# Changes to a minibinder against a Chlamydomonadales DNA repair methyltransferase

A tryptophan in a loop marks the binding site on the target, methylated-DNA--protein-cysteine methyltransferase from Chlamydomonadales. Several arginines, a phenylalanine and a tyrosine share the site. Nothing here is measured: all structures and outcomes come from computational prediction.

Target sequence: MAKRKRAERTEDAGKPNRPPTEFEERLYQLCKCIPAGKVSTYGALSAVLKSSPRAVGQALRRNPFAPVVPCHRVVASDMEIGGFSGGWGVSDPNVQRKRKLLEEEGIEFDGSVVRRTAALNAEELGRLLAEAK

Starting binder, 75 residues: QIDEELFDAFFEEFFEKHPDIEDVDDYADRFMAAYDALLDDDDEDAFDEESDELWDAIRERVREKWREFQRRRRQ

Co-folded model of the target and the binder:
Amino acid sequence: MAKRKRAERTEDAGKPNRPPTEFEERLYQLCKCIPAGKVSTYGALSAVLKSSPRAVGQALRRNPFAPVVPCHRVVASDMEIGGFSGGWGVSDPNVQRKRKLLEEEGIEFDGSVVRRTAALNAEELGRLLAEAK
Amino acid sequence: QIDEELFDAFFEEFFEKHPDIEDVDDYADRFMAAYDALLDDDDEDAFDEESDELWDAIRERVREKWREFQRRRRQ
Repeated sequence: MAKRKRAERTEDAGKPNRPPTEFEERLYQLCKCIPAGKVSTYGALSAVLKSSPRAVGQALRRNPFAPVVPCHRVVASDMEIGGFSGGWGVSDPNVQRKRKLLEEEGIEFDGSVVRRTAALNAEELGRLLAEAK
Repeated sequence: QIDEELFDAFFEEFFEKHPDIEDVDDYADRFMAAYDALLDDDDEDAFDEESDELWDAIRERVREKWREFQRRRRQ
């Protein structure tokens, strides 16, 4: 197992036990629109929110409402599984948990890559968000 | 790696433009979105392990400097 920096990154900022910020509320609402068996990407969410993939990814890492807010359904734009709860790499326990959650929902992998047919783009997310209102 | 000169210049401008934000985390969220837009990054794979670590560090610096500047402002 590769040595992790998790202890050094200890989540001192942690999962917040404060009310979500305005941005976090918008993000969580959008993330809830991703149904089981589908995924989306940090880029697609950021396009809908008019933000950035980095801001989205960081905020999803802070999500204290998993799996009700299904942050495990968000992957990198190249369909790589990406990080989860501050963990990175296919051997990381948190990434393995993310993979297991996706597999239980019917997502198929080729190695660590999610099949692109499961991915929702920004237009599809925007429509789902509009319909949920 | 944080571009210190760009960060400091942008922080000072952003702080002056948003005098009424009272919550450090609301401030940080708004700062992060604006700062990332300033960097004009076209990388579709912008969120990866390296960027996670960097942006976590940027967010912490924003929170620290906001508290410092708020203290000075109240003097």

Helix 2 of the acidic binder forms salt bridges from D25, D29 and D36 to target R18, R62 and R54, respectively. The following loop sets F47 against target Y42 and W88, and helix 3 pairs D52 and D56 with target R61. Each variant is built on the best design so far and compared with it.

## R59E

R59E, in binder helix 3, ranks far lower than the start. R59 sits near target R18 and R62, so reversing its charge looks attractive, yet the variant cannot be placed reliably on the target. The contacts do not explain why.

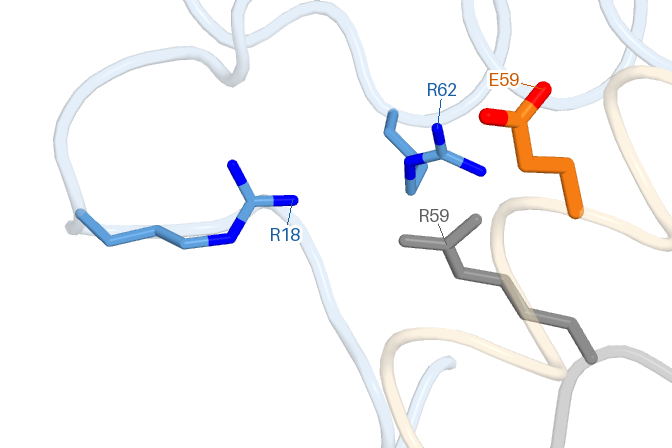
R59E with the variant laid onto the earlier pose, showing the old side chain in gray, the new one in orange and target R18 and R62 in blue. These views use one predicted model apiece and draw its polar contacts as dashes; a bond that most other predictions lack is treated as absent in the text.

## D25Y/W66Y

D25Y in helix 2 and W66Y in helix 3 together leave the ranking about the same. Y25 gives up the salt bridge to target R18 and instead rests against target R18 and E11, possibly an even trade. Binder position 66 has no lasting contact in either form.

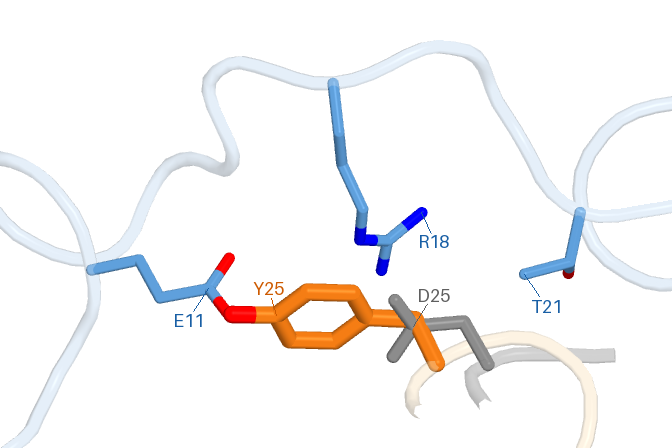
D25Y beside target E11, R18 and T21.

## D25Q/D56N

The D25Q/D56N variant ranks worse. Q25 still touches target R18, while N56 in helix 3 only grazes target Q58 and R61. Both amides forfeit a salt bridge, a plausible cost that cannot be divided between them.

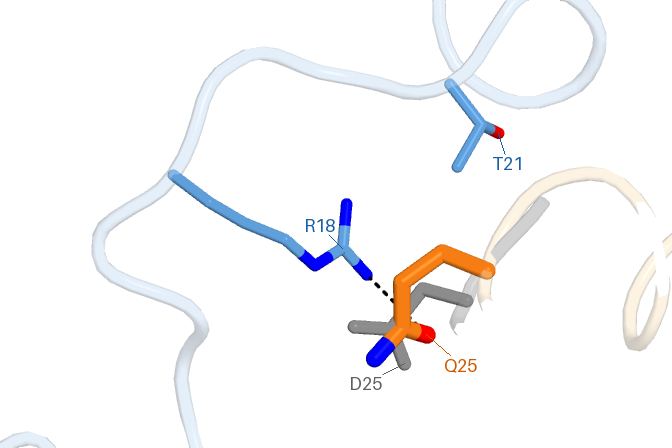
D25Q with target R18 and T21.

## D42E

D42E, in the binder's loop, makes essentially no difference to the ranking. Neither acid holds a steady contact with the target, which may be why the extra length is tolerated.

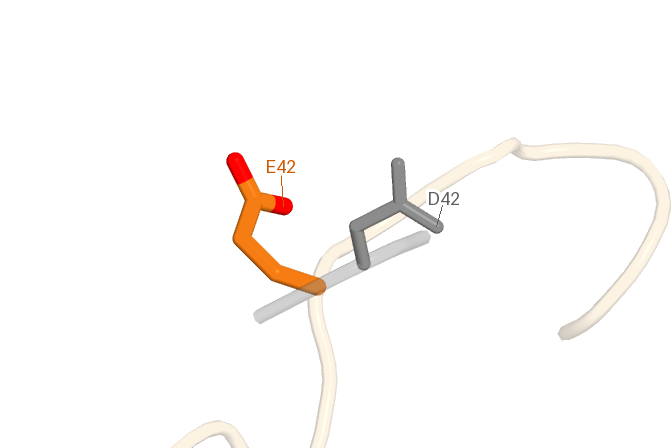
D42E, with no target residue near enough to draw.

## D45N/E49K

With D45N in the loop and E49K in helix 3, the ranking is about level. Position 45 loses its hydrogen bond to target S77 but also escapes the like charge of target D78, effects that may offset. K49 lies against target W88 as E49 does. The start remains the best design so far.

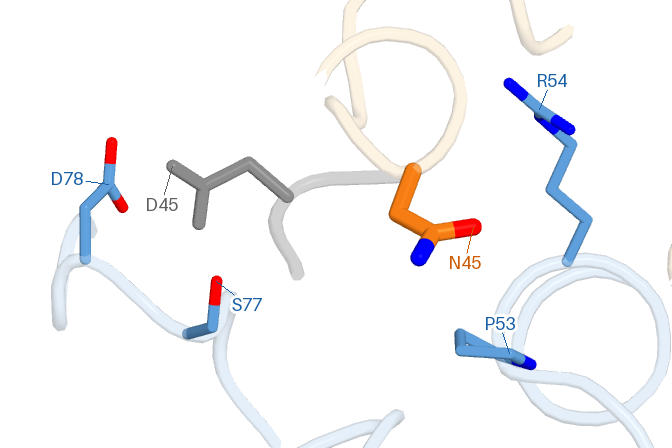
D45N among target P53, R54, S77 and D78.

## D25Y/A33I

Predicted affinity increases greatly with D25Y/A33I, both in helix 2. Y25 again leans on target R18. Where A33 only brushes target S51, the larger I33 fits against target F23 and S51, a natural setting for a nonpolar side chain. The level result of D25Y/W66Y hints that I33 matters more, although neither change is tested alone. Both are carried forward.

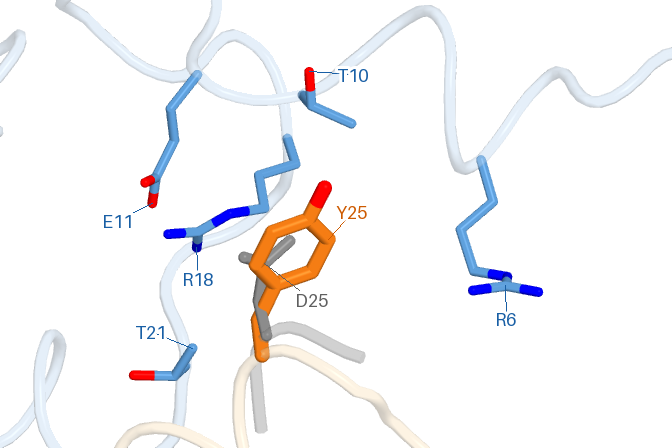
D25Y with target R6, T10, E11, R18 and T21.

## D36A/F47A

D36A/F47A ranks far worse than the new best design so far. In helix 2, A36 loses the salt bridge to target R54 but touches target R54 and A55. In the loop, F47 spans target Y42, R54, G57, Q58 and W88, of which A47 reaches only Y42. The pose shifts. Losing the ring's broad surface is a likely cost, though the pair does not isolate it.

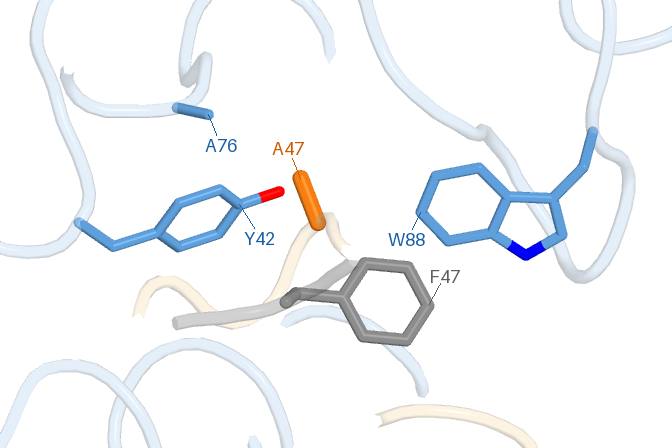
F47A with the old binder laid onto the new pose, near target Y42, A76 and W88.

## D29Y/A46E

Combining D29Y in helix 2 with A46E in the loop lowers the ranking sharply. The prediction no longer settles on a dependable binding arrangement. D29 hydrogen bonds to target T21 and pairs with target R62, and a bulky, neutral tyrosine may not fit that role. A46 lies against target R54 and may lack room to grow. Either change could be responsible.

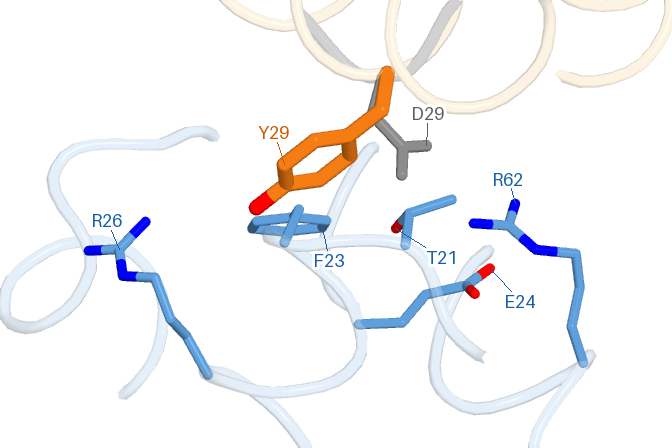
D29Y with the variant laid onto the earlier pose, near target T21, F23, E24, R26 and R62.

## I33Q

I33Q, in helix 2, ranks lower. Glutamine still meets target F23 and S51 and adds a hydrogen bond to that serine, but the pose shifts and binder D26 loses contact with target T21. The surface beside target F23 seems to suit a branched hydrocarbon better than an amide.

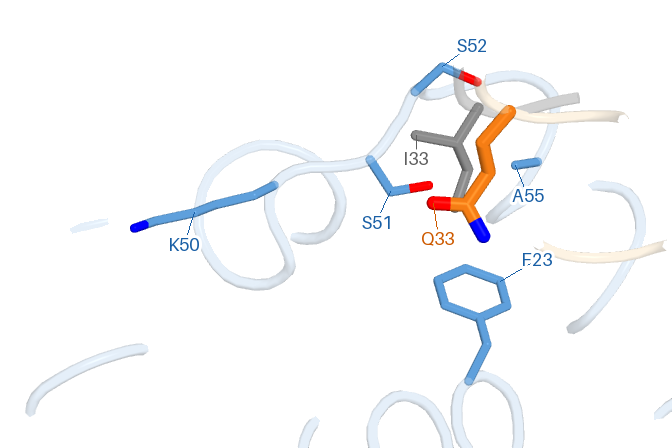
I33Q beside target F23, K50, S51, S52 and A55.

## I33F/D52H

Predicted affinity decreases with I33F/D52H. F33 keeps the isoleucine's partners and also reaches target A55. In helix 3, H52 retains a hydrogen bond to target Q58 but loses the salt bridge to target R61 and the contact with target W88. The binder shifts, breaking the pairing of its D29 with target R62. Added bulk, lost charge or both may be the cause.

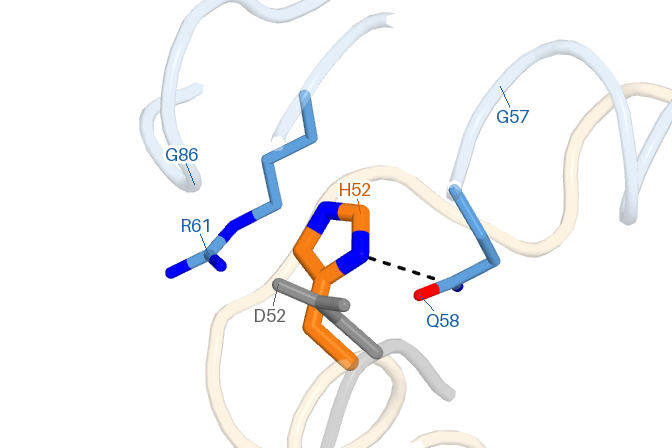
D52H with the old binder laid onto the new pose, near target G57, Q58, R61 and G86.

## D36L

D36L, in helix 2, ranks higher and is carried forward. The aspartate's hydrogen bond to target S52 and salt bridge to target R54 give way to leucine resting on target R54 and A55. An arginine's hydrocarbon stem and an alanine offer nonpolar surface, which probably suits leucine. The binder's loop also resettles, which may contribute: D42 meets target P53, and E44 gains a hydrogen bond to the backbone of target Y42.

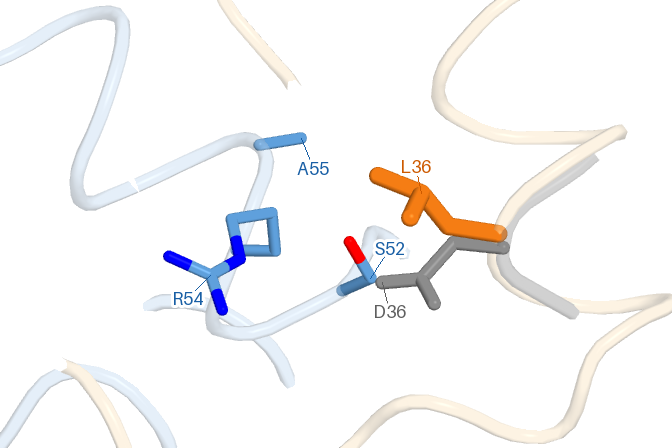
D36L against target S52, R54 and A55.

## E44I

The loop change E44I ranks far lower than the design carrying L36. E44 hydrogen bonds to the backbone of target Y42, G43 and S77. An isoleucine side chain cannot make such bonds, and I44 merely skims target P53 and R54. Neighbouring binder D42 and D45 lose contacts too, suggesting that E44 anchors the loop.

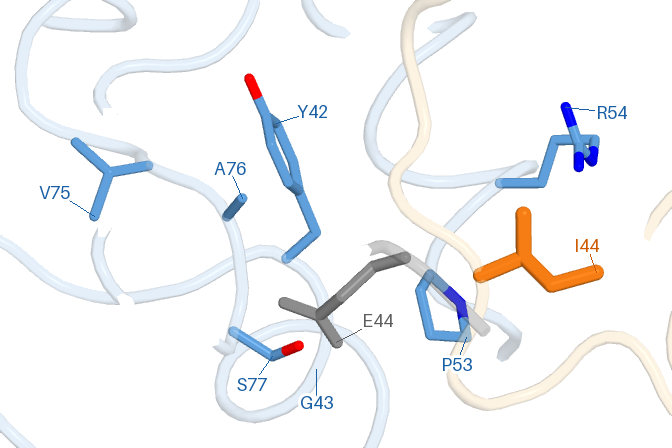
E44I with target Y42, G43, P53, R54 and S77 among the residues drawn.

## E44Q

E44Q also ranks far worse. Glutamine has nearly the shape of glutamate and can hydrogen bond, yet it leaves the backbone site and lies against target P53. Together with E44I, this suggests that the site favors a carboxylate, a strong acceptor for backbone NH groups.

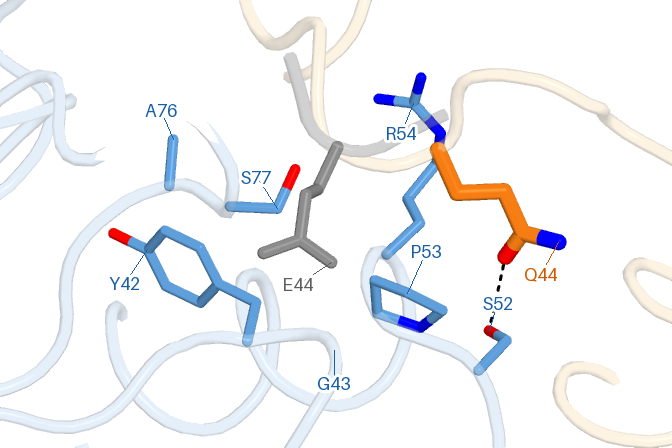
E44Q near target Y42, G43, P53, A76 and S77.

## F47E

Predicted affinity decreases steeply with F47E in the loop. The ring touches target Y42, P53, R54 and W88, while glutamate keeps only the first. The pose moves, and binder E44 loses its hold on target Y42. In keeping with D36A/F47A, this position appears to need a large nonpolar surface.

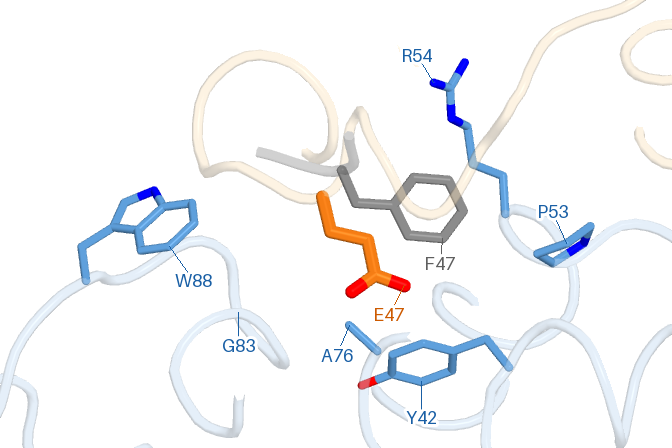
F47E among target Y42, P53, R54 and W88.

## D26E/D48H

D26E in helix 2, paired with D48H in the loop, ranks much lower. E26 keeps the hydrogen bond to the backbone of target E22 but comes close to that residue's negative charge. H48 makes fuller contact with target W88 than D48 does, while binder D42, E44 and D45 all lose contacts. Repulsion and a disturbed loop are both possible explanations.

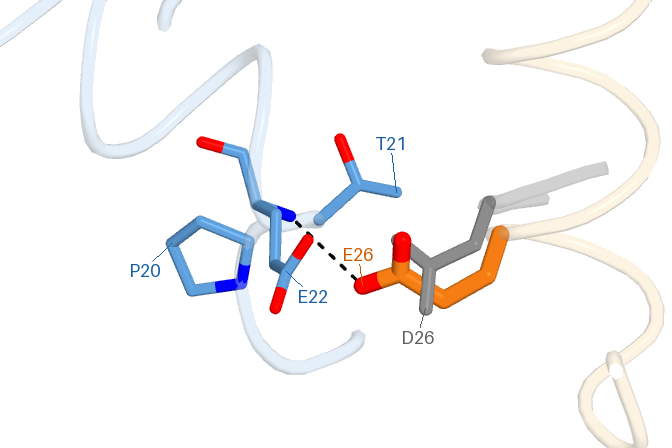
D26E beside target P20, T21 and E22.

## D45F

D45F, in the loop, ranks far worse. Despite the like charge of target D78, D45 hydrogen bonds to target S77 and to the backbone of both residues. Phenylalanine loses these bonds and scarcely reaches target A76. D45N/E49K is tolerated in the starting design, but D45 is less engaged there, which may explain the difference.

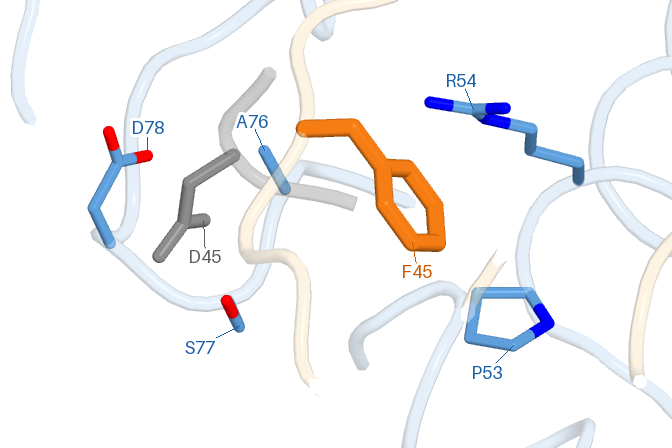
D45F with target P53, R54, A76, S77 and D78.

## D26E/D41S

A far lower ranking follows from D26E/D41S. E26 again approaches the charge of target E22, while loop position 41 has only glancing contact with target R54 before and after. Binder E44 loses contacts with target Y42, A76 and S77. Both variants containing D26E fare poorly, but each also alters the loop, so its share is unresolved.

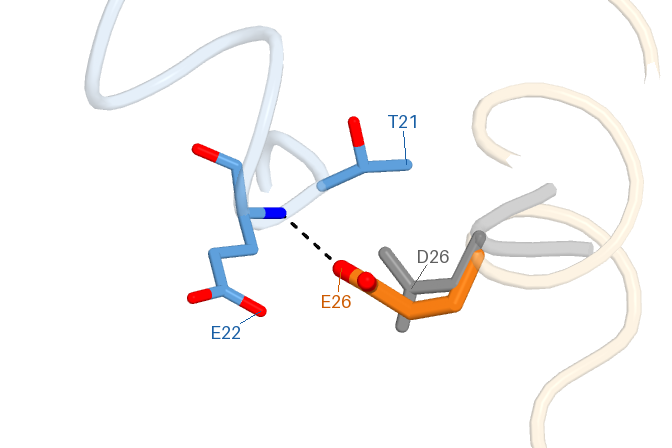
D26E next to target T21 and E22.

## D41P

D41P, in the loop, ranks much worse. D41 hardly meets target R54 and P41 has no stable contact, so direct interactions explain little. Proline restricts the backbone and may reshape the loop, consistent with binder D42 leaving target P53 and binder E44 leaving target Y42.

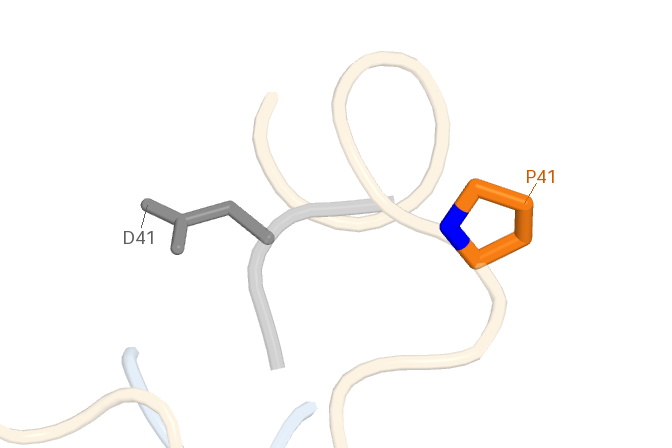
D41P with the old binder laid onto the new pose and no target residue near enough to draw.

## D25Y/A33I/D36L

The best design overall carries D25Y/A33I/D36L. It ranks far higher than the start, and its interface is predicted with confidence.

Final binder: QIDEELFDAFFEEFFEKHPDIEDVYDYADRFMIAYLALLDDDDEDAFDEESDELWDAIRERVREKWREFQRRRRQ

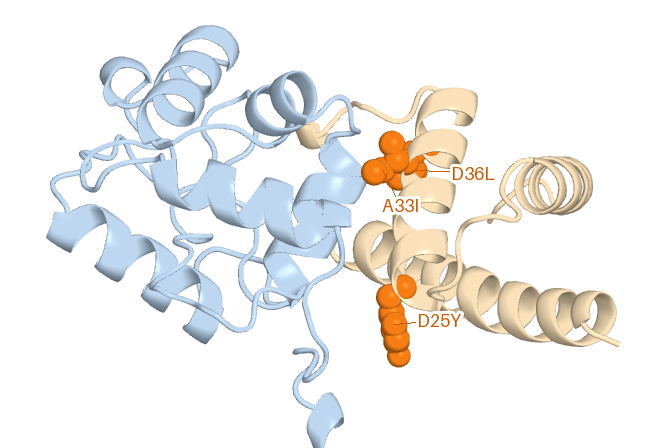
The final complex, with the target pale blue, the binder pale orange and the side chains changed by D25Y/A33I/D36L as orange spheres.

## What this target wants from a binder

Along binder helix 2, the predictions favor aliphatic side chains: isoleucine at 33 against target F23 and S51, and leucine at 36 against target R54 and A55. Tyrosine at 25 is compatible with target R18, though its own benefit is unproven.

In the loop, they favor glutamate at 44 for the backbone of target Y42, G43 and S77, aspartate at 45 for target S77 and D78, and phenylalanine at 47 for target Y42 and W88. They also lean toward keeping aspartates at 26 for the target E22 backbone, at 29 for target T21 and R62, and at 52 and 56 for target R61, although that evidence comes only from paired changes.

The predictions disfavor removing the charge at binder position 44, or placing phenylalanine at 45, proline at 41, or glutamate at 47 or 59. Even on this arginine-rich surface, they favor acids at particular polar sites, with nonpolar contact between them, over simply adding negative charge.